The target is a Knr4/Smi1-like domain-containing protein from Paenibacillus elgii. Its binding site is mostly helical, with nonpolar side chains lying among charged ones.

Target sequence: MKWKPLDSTIGEDEIRAVESEYSIQFPPLFKAFLMSYHYVSLQFDNVEVDGEYIGDCRFIELPSLSSEERLQPLDFLINAWEPLLSAGYVPFAECEDSQGPVCFDTMRRQEDGDCPVVWFLHDHLHELGEEMSRNRDYLAPCVRPIFGSFKEMMTVLCSREAAAEDTEE

The binder is a 112-residue nanobody (VHH), starting as: EVQLVESGGGLVQAGGSLRLSCVASGITIENSVMAWYRQPPGNERDWVATIYEDFILYADSVKGRFTVSRDNAKNTLYLQMNSLEPEDTATYYCWDFDTYIWGQGTLVTVSS

Co-folded model of the target and the binder:
Amino acid sequence: MKWKPLDSTIGEDEIRAVESEYSIQFPPLFKAFLMSYHYVSLQFDNVEVDGEYIGDCRFIELPSLSSEERLQPLDFLINAWEPLLSAGYVPFAECEDSQGPVCFDTMRRQEDGDCPVVWFLHDHLHELGEEMSRNRDYLAPCVRPIFGSFKEMMTVLCSREAAAEDTEE
Amino acid sequence: EVQLVESGGGLVQAGGSLRLSCVASGITIENSVMAWYRQPPGNERDWVATIYEDFILYADSVKGRFTVSRDNAKNTLYLQMNSLEPEDTATYYCWDFDTYIWGQGTLVTVSS
Repeated sequence: MKWKPLDSTIGEDEIRAVESEYSIQFPPLFKAFLMSYHYVSLQFDNVEVDGEYIGDCRFIELPSLSSEERLQPLDFLINAWEPLLSAGYVPFAECEDSQGPVCFDTMRRQEDGDCPVVWFLHDHLHELGEEMSRNRDYLAPCVRPIFGSFKEMMTVLCSREAAAEDTEE
Repeated sequence: EVQLVESGGGLVQAGGSLRLSCVASGITIENSVMAWYRQPPGNERDWVATIYEDFILYADSVKGRFTVSRDNAKNTLYLQMNSLEPEDTATYYCWDFDTYIWGQGTLVTVSS
């Protein structure tokens, strides 16, 4: 899970700059993850809720390095899906094969600063268009809730990684 | 009015141990994402460890030698440092990810 390329970690200054520029606050545990690893390219596999894959998304991909194995800018997905910010959704990952952004729902921020995690299908956002995607009411039928918080997401995904590693002991 | 106060630093021989404390006020560490960082002389701050509830993560350079813990009743975060090496010489800081508050730091010097 942890890699060690040079300049791979996202520092406090970059996180604060993005939060200030876009007027957002990331969940504290997400910031801890960004600042704790030198290189973070996480590919989550076989995400299931109640025995089913979450919608059409089989994998959740956090921001990752290009073919040069370096981190994407923290605001890469924010820029790609900028209209969602107006509706209170902050993109931080995407579903595999560019099937759409995975976002924090900052309008439902919890007392500890954590946020529910939701997913949007790329094609639904494309059909809705930029102007309508800024409006939370027009987005509501498109929202696919996947985790109640980033802590829940990491708890589920880390447990599955530990189980997979134990299969060949 | 969040405040973090580190203590417990000092001079120690290589192979020795120290326990650092970080007393918090204005936040409740039980519900917070907290970390230890260190800044070696003339260098940038390096991440040491992060704790949030049952999540505890360590940098590779300290794994197996350092242990993070907390006492919720005292609102205090600890760093137990064992098998200290000269490369561990640094000013150690505790850190809160929500408020971006640093403590004042406590200096640890490990002599050969």

Numbering runs sequentially along each chain and follows no antibody scheme. Every structure and effect described here comes from computational prediction, with nothing measured.

At the start, the binder's CDR1 loop sets V33 against target P28 and L29. CDR2 reaches target K151, M154 and their surroundings, while CDR3 covers the area around target E12 and K31. Each variant is compared with the baseline, the best design up to that point.

## Variant 1

With E53→G + F97→Y + Y100→E, computed binding goes down. In the baseline, E53 forms a salt bridge with target K151, F97 lies against target K31, A32 and M35, and Y100 hydrogen-bonds to target E19 and K31. Glycine cannot keep the bridge, and glutamate may be repelled by E19. The variant has no reliable pose, however, and no substitution can be blamed alone.

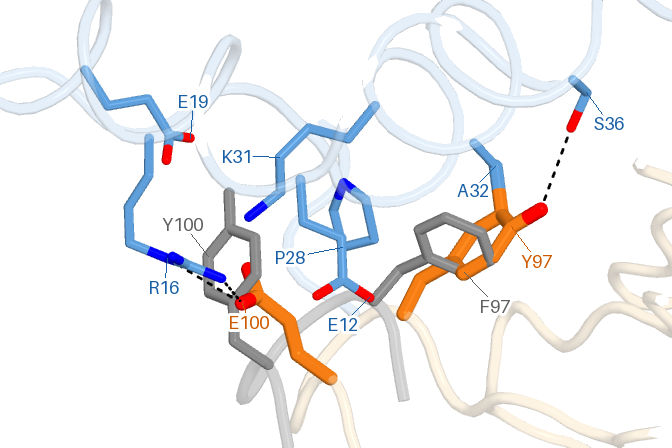
F97→Y + Y100→E near target E19, K31 and A32, with old side chains gray, new ones orange and target residues blue. Each close-up shows one of several predicted models, with close polar atoms joined by dashes; the text counts only contacts that most of the models share.

## Variant 2

Y52→M leaves predicted affinity about level, and tyrosine stays. Methionine keeps this CDR2 position's packing against target L29 and K151 but gives up the hydrogen bond to target D112, suggesting that the bond contributes little.

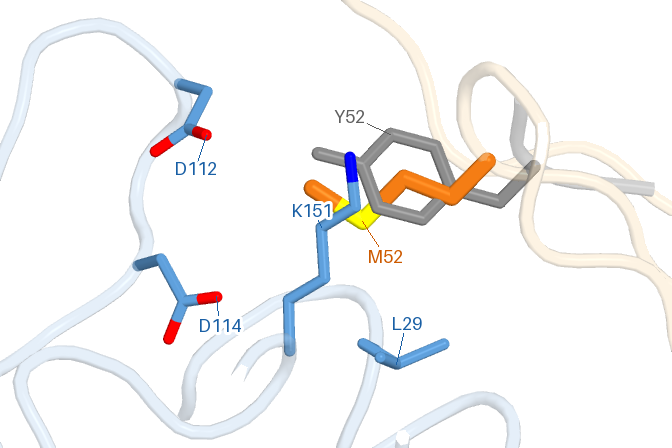
Y52→M beside target L29, D112 and K151.

## Variant 3

F55→I + A59→G + Y100→W gives a predicted loss. Baseline F55, in CDR2, rests on target M154 and T155, while A59 makes no lasting contact. Isoleucine may cover less of that surface, and tryptophan lacks the hydroxyl of Y100, but the new contacts are uncertain.

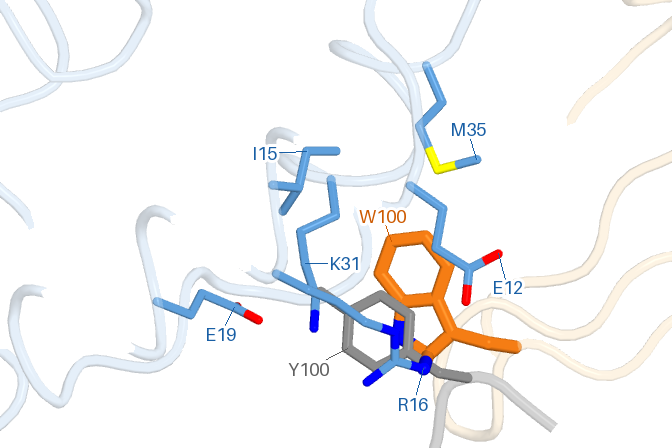
Y100→W among target E12, R16, E19 and K31.

## Variant 4

Predicted affinity decreases with Y58→L + A59→P + Y100→K. Neither CDR2 position touches the target steadily, whereas Y100 lies along target E12, R16 and K31. Lysine would bring a positive charge near the last two, and proline could strain the backbone. Without a dependable pose, both ideas remain conjecture.

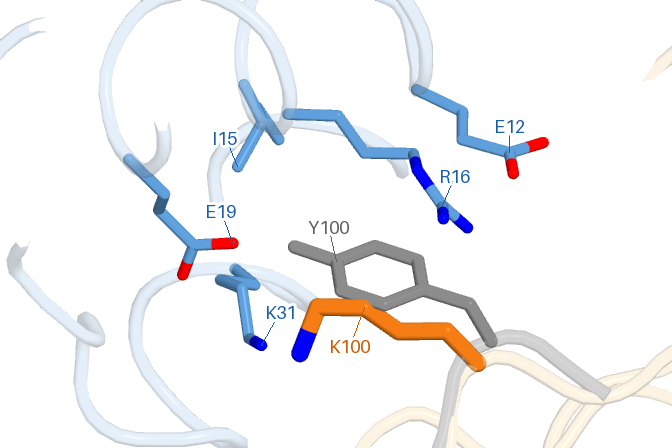
Y100→K laid onto the baseline pose, near target R16, E19 and K31.

## Variant 5

T50→I + Y52→G + Y58→K sends computed binding down. Binder T50 only grazes target A32 and S36. Glycine at 52 removes the side chain that meets target L29 and K151 and may loosen CDR2, though no clear pose shows which change matters.

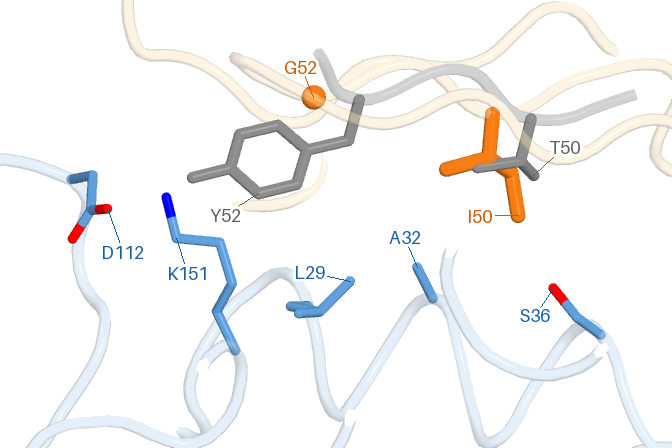
T50→I + Y52→G with target L29, A32, S36 and K151.

## Variant 6

A predicted loss follows V33→P + F55→W + L57→Y. All three original residues pack against the target, with L57 of CDR2 meeting target Y37. Proline may reshape CDR1 and the larger rings may crowd the interface, but the variant cannot be placed with confidence.

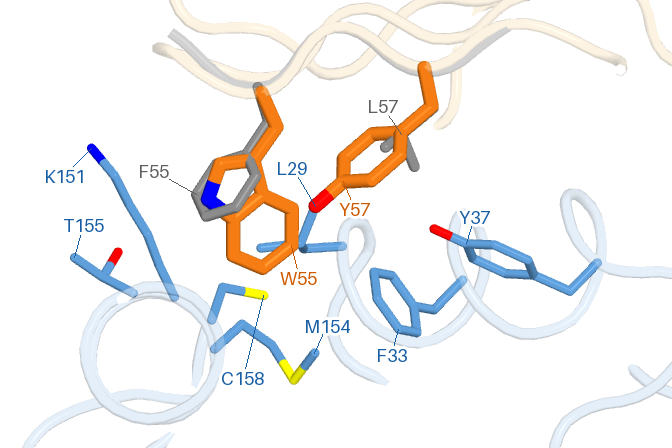
F55→W + L57→Y overlaid on the baseline pose, with target Y37, M154 and T155.

## Variant 7

For Y52→G + F55→W + Y100→L, predicted affinity decreases. The replacements for the two tyrosines cannot make side-chain hydrogen bonds to target D112, E19 or K31. Since Y52→M is tolerated, losing the D112 bond seems an unlikely sole cause. The new arrangement is unresolved.

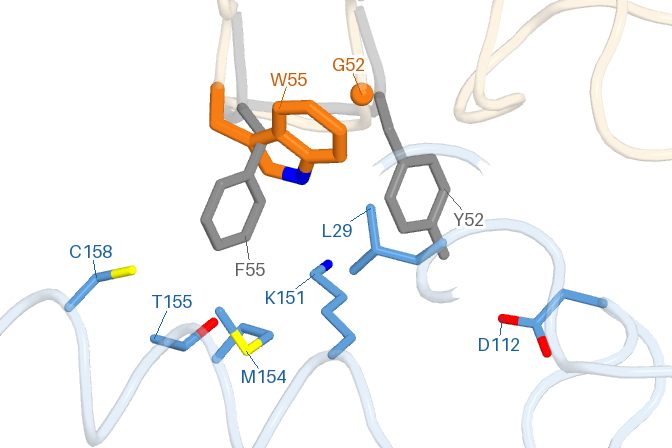
Y52→G + F55→W laid onto the baseline pose, near target D112, K151 and M154.

## Variant 8

Computed binding goes down with L57→G + Y58→R + D98→N. Glycine removes the side chain that meets target Y37, while asparagine neutralizes a CDR3 residue lying against target P28. No trustworthy pose emerges, and the three effects cannot be separated.

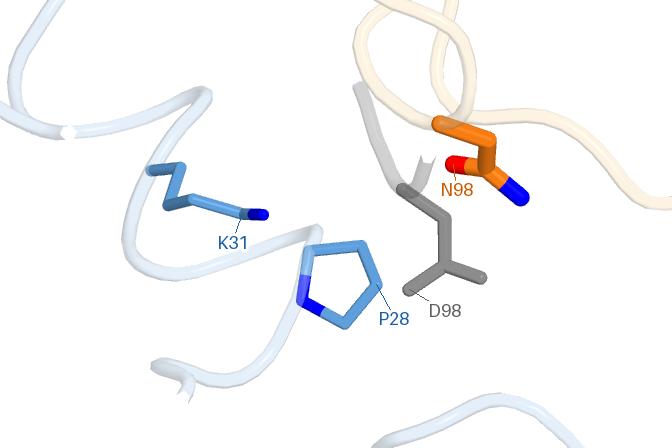
D98→N beside target P28 and K31.

## Variant 9

Y52→L + Y58→T + Y100→F brings a predicted loss. Phenylalanine keeps the ring at 100 but lacks the hydroxyl for bonding to target E19 and K31. That hints at a role for the hydroxyl, although two other substitutions and an uncertain pose weaken the inference.

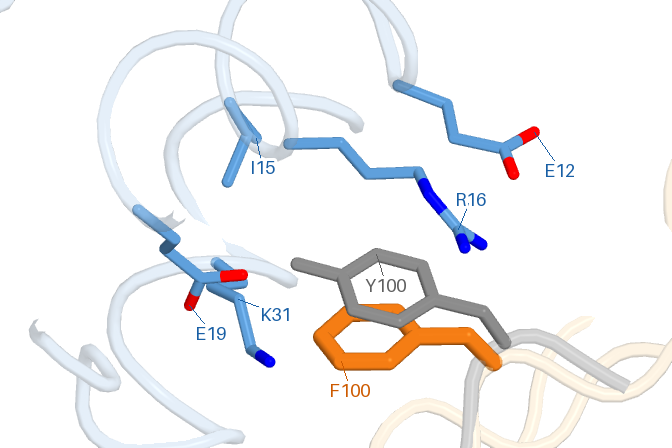
Y100→F overlaid on the baseline pose, with target E19 and K31.

## Variant 10

F97→Y produces a large predicted gain and becomes the baseline. Tyrosine retains the backbone hydrogen bond to target K31 and the packing against target K31, A32 and M35, and adds contact with target P28. No new hydrogen bond appears, so a fuller fit may be responsible, though the contact change is modest for such an effect. The same substitution occurs in variant 1, where its companions apparently outweigh it.

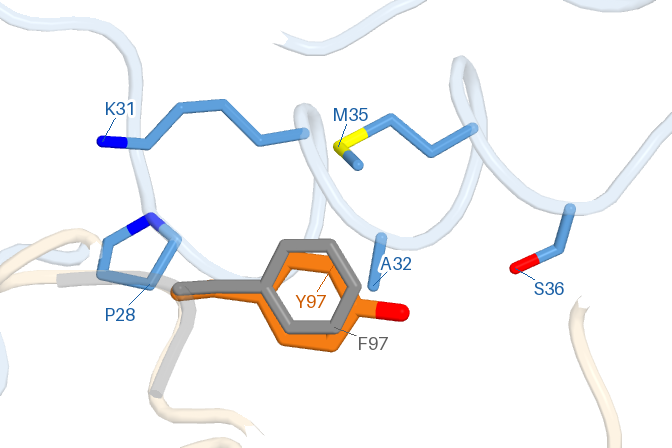
F97→Y against target P28, K31, A32 and M35.

## Variant 11

With V33→F + F55→W, predicted affinity decreases sharply. In this baseline, V33 meets target P28 and L29, and F55 meets target L29 and M154. Both substitutions add bulk around the same leucine, so crowding is plausible, although no reliable pose confirms it.

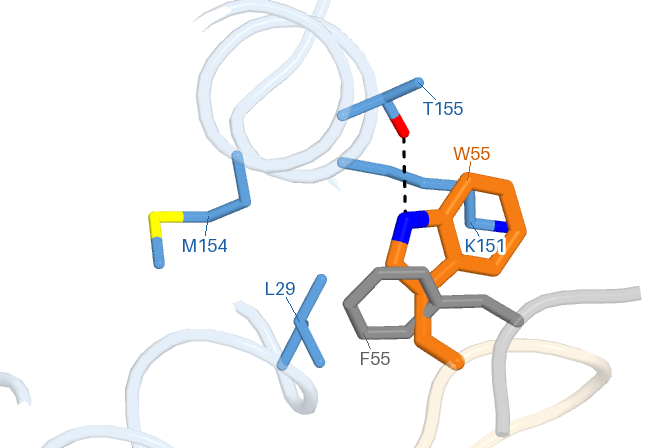
F55→W near target L29, K151 and M154.

## Variant 12

V33→Q alone causes a large predicted loss. The variant's contacts are uncertain, but target P28 and L29 offer a nonpolar surface that probably suits compact valine better than a longer, polar amide.

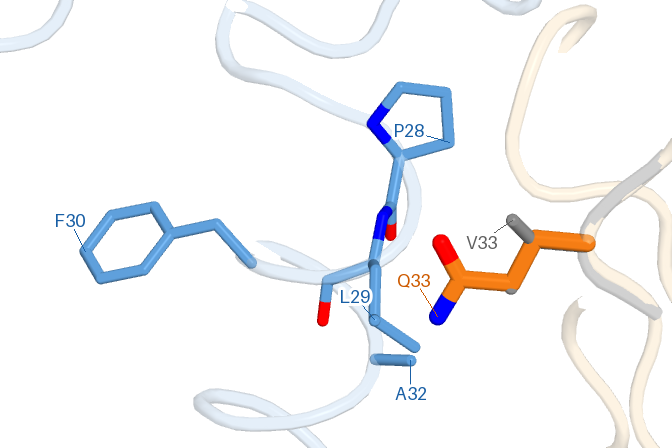
V33→Q laid onto the baseline pose, beside target P28 and L29.

## Variant 13

Computed binding goes down steeply for N31→T + F55→I + L57→Y. Binder N31, in CDR1, only brushes target D112, while F55 packs against target L29 and M154, and L57 against target Y37. Disturbed CDR2 packing is a possible cause, but the variant has no settled placement.

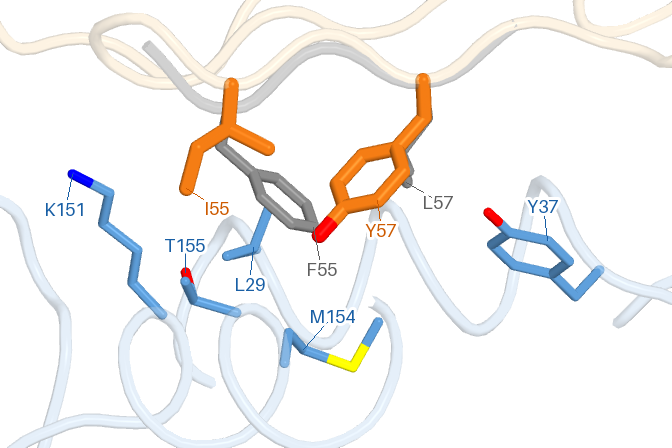
F55→I + L57→Y overlaid on the baseline pose, with target L29, Y37 and M154.

## Variant 14

Predicted affinity increases with Y52→D + D98→N, and both are carried forward. Y52 had hydrogen-bonded to target D112. Aspartate instead forms a salt bridge and a backbone hydrogen bond with target K151, while binder D54 loses its own bridge to that lysine. N98 keeps the contact with target P28 but drops the hydrogen bond that D98 made to target Q25. Charge pairing at 52 may help, but neither substitution is tested alone.

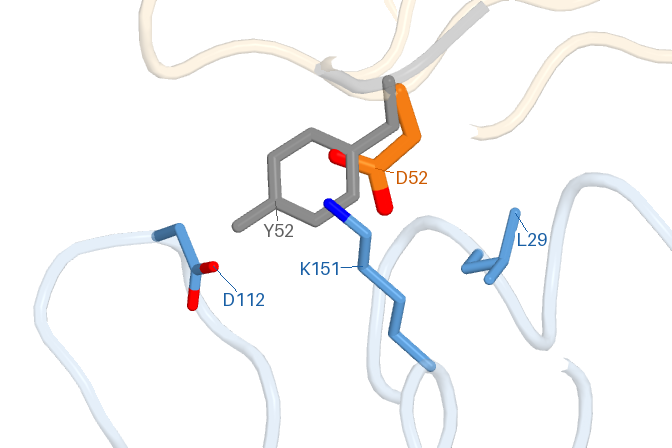
Y52→D with target L29, D112 and K151.

## Variant 15

S32→H + I56→L + L57→F yields a predicted gain, and all three join the baseline. By now L57 has no stable target contact, whereas phenylalanine reaches target F33, pairing two nonpolar rings. Binder positions 32 (CDR1) and 56 (CDR2) make no steady contact before or after. Elsewhere, binder N98 gains a hydrogen bond to the backbone of target D112, and binder E53 no longer sits close to that residue's like charge. Any of these changes could contribute.

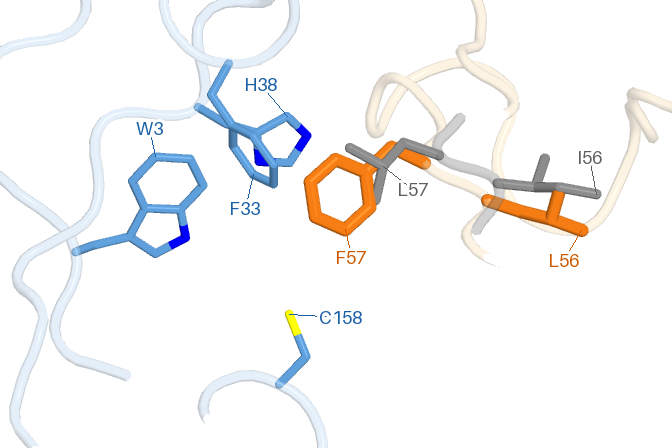
I56→L + L57→F with target W3, F33, H38 and C158.

## Variant 16

F57→H + N98→D takes computed binding down, so the baseline stands. The more polar histidine loses the contact with target F33. Aspartate at 98 gives up target P28 and the D112 backbone bond, meeting target R108 instead. The binder also adopts a different pose, so the cause need not be local.

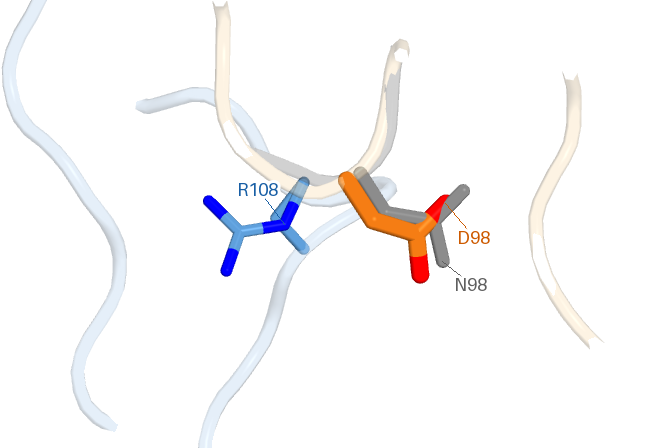
N98→D near target R108, with the old binder laid onto the new pose.

## The final design and its interface

Variant 15 is the best overall, with a large predicted gain over the start and a confidently modelled interface. It carries S32→H + Y52→D + I56→L + L57→F + F97→Y + D98→N.

Final sequence: EVQLVESGGGLVQAGGSLRLSCVASGITIENHVMAWYRQPPGNERDWVATIDEDFLFYADSVKGRFTVSRDNAKNTLYLQMNSLEPEDTATYYCWDYNTYIWGQGTLVTVSS

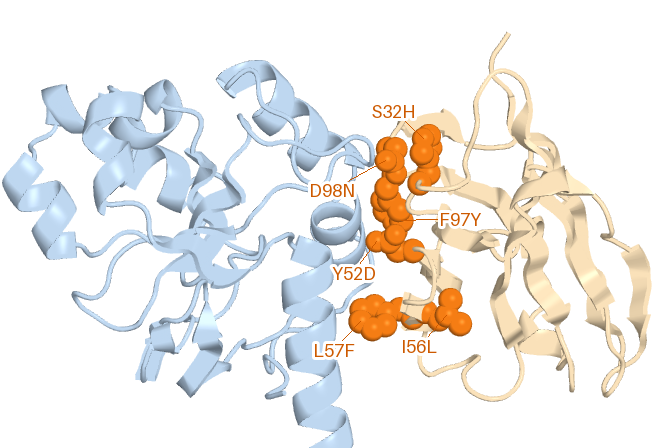
The final complex, with the target pale blue, the binder pale orange and side chains that differ from the start as orange spheres.

The predictions most clearly favor tyrosine at binder position 97, spanning target P28, K31, A32 and M35, and compact, nonpolar valine at 33, against target P28 and L29. Single substitutions support both.

Combined substitutions give less direct support for the rest. They favor acidic residues at 52 and 53 facing target K151, phenylalanines at 55 and 57 on the patch formed by target F33 and M154, and neutral asparagine at 98 beside target D112. Tyrosine at 100 supplies both packing and hydrogen bonds at target E19 and K31. Binder W47, W95 and W102 also contact the target but are never varied.

The predictions argue against glutamine at 33 and, more tentatively, against bulk at that position, glycine at the CDR2 contacts, and replacing F55 or Y100.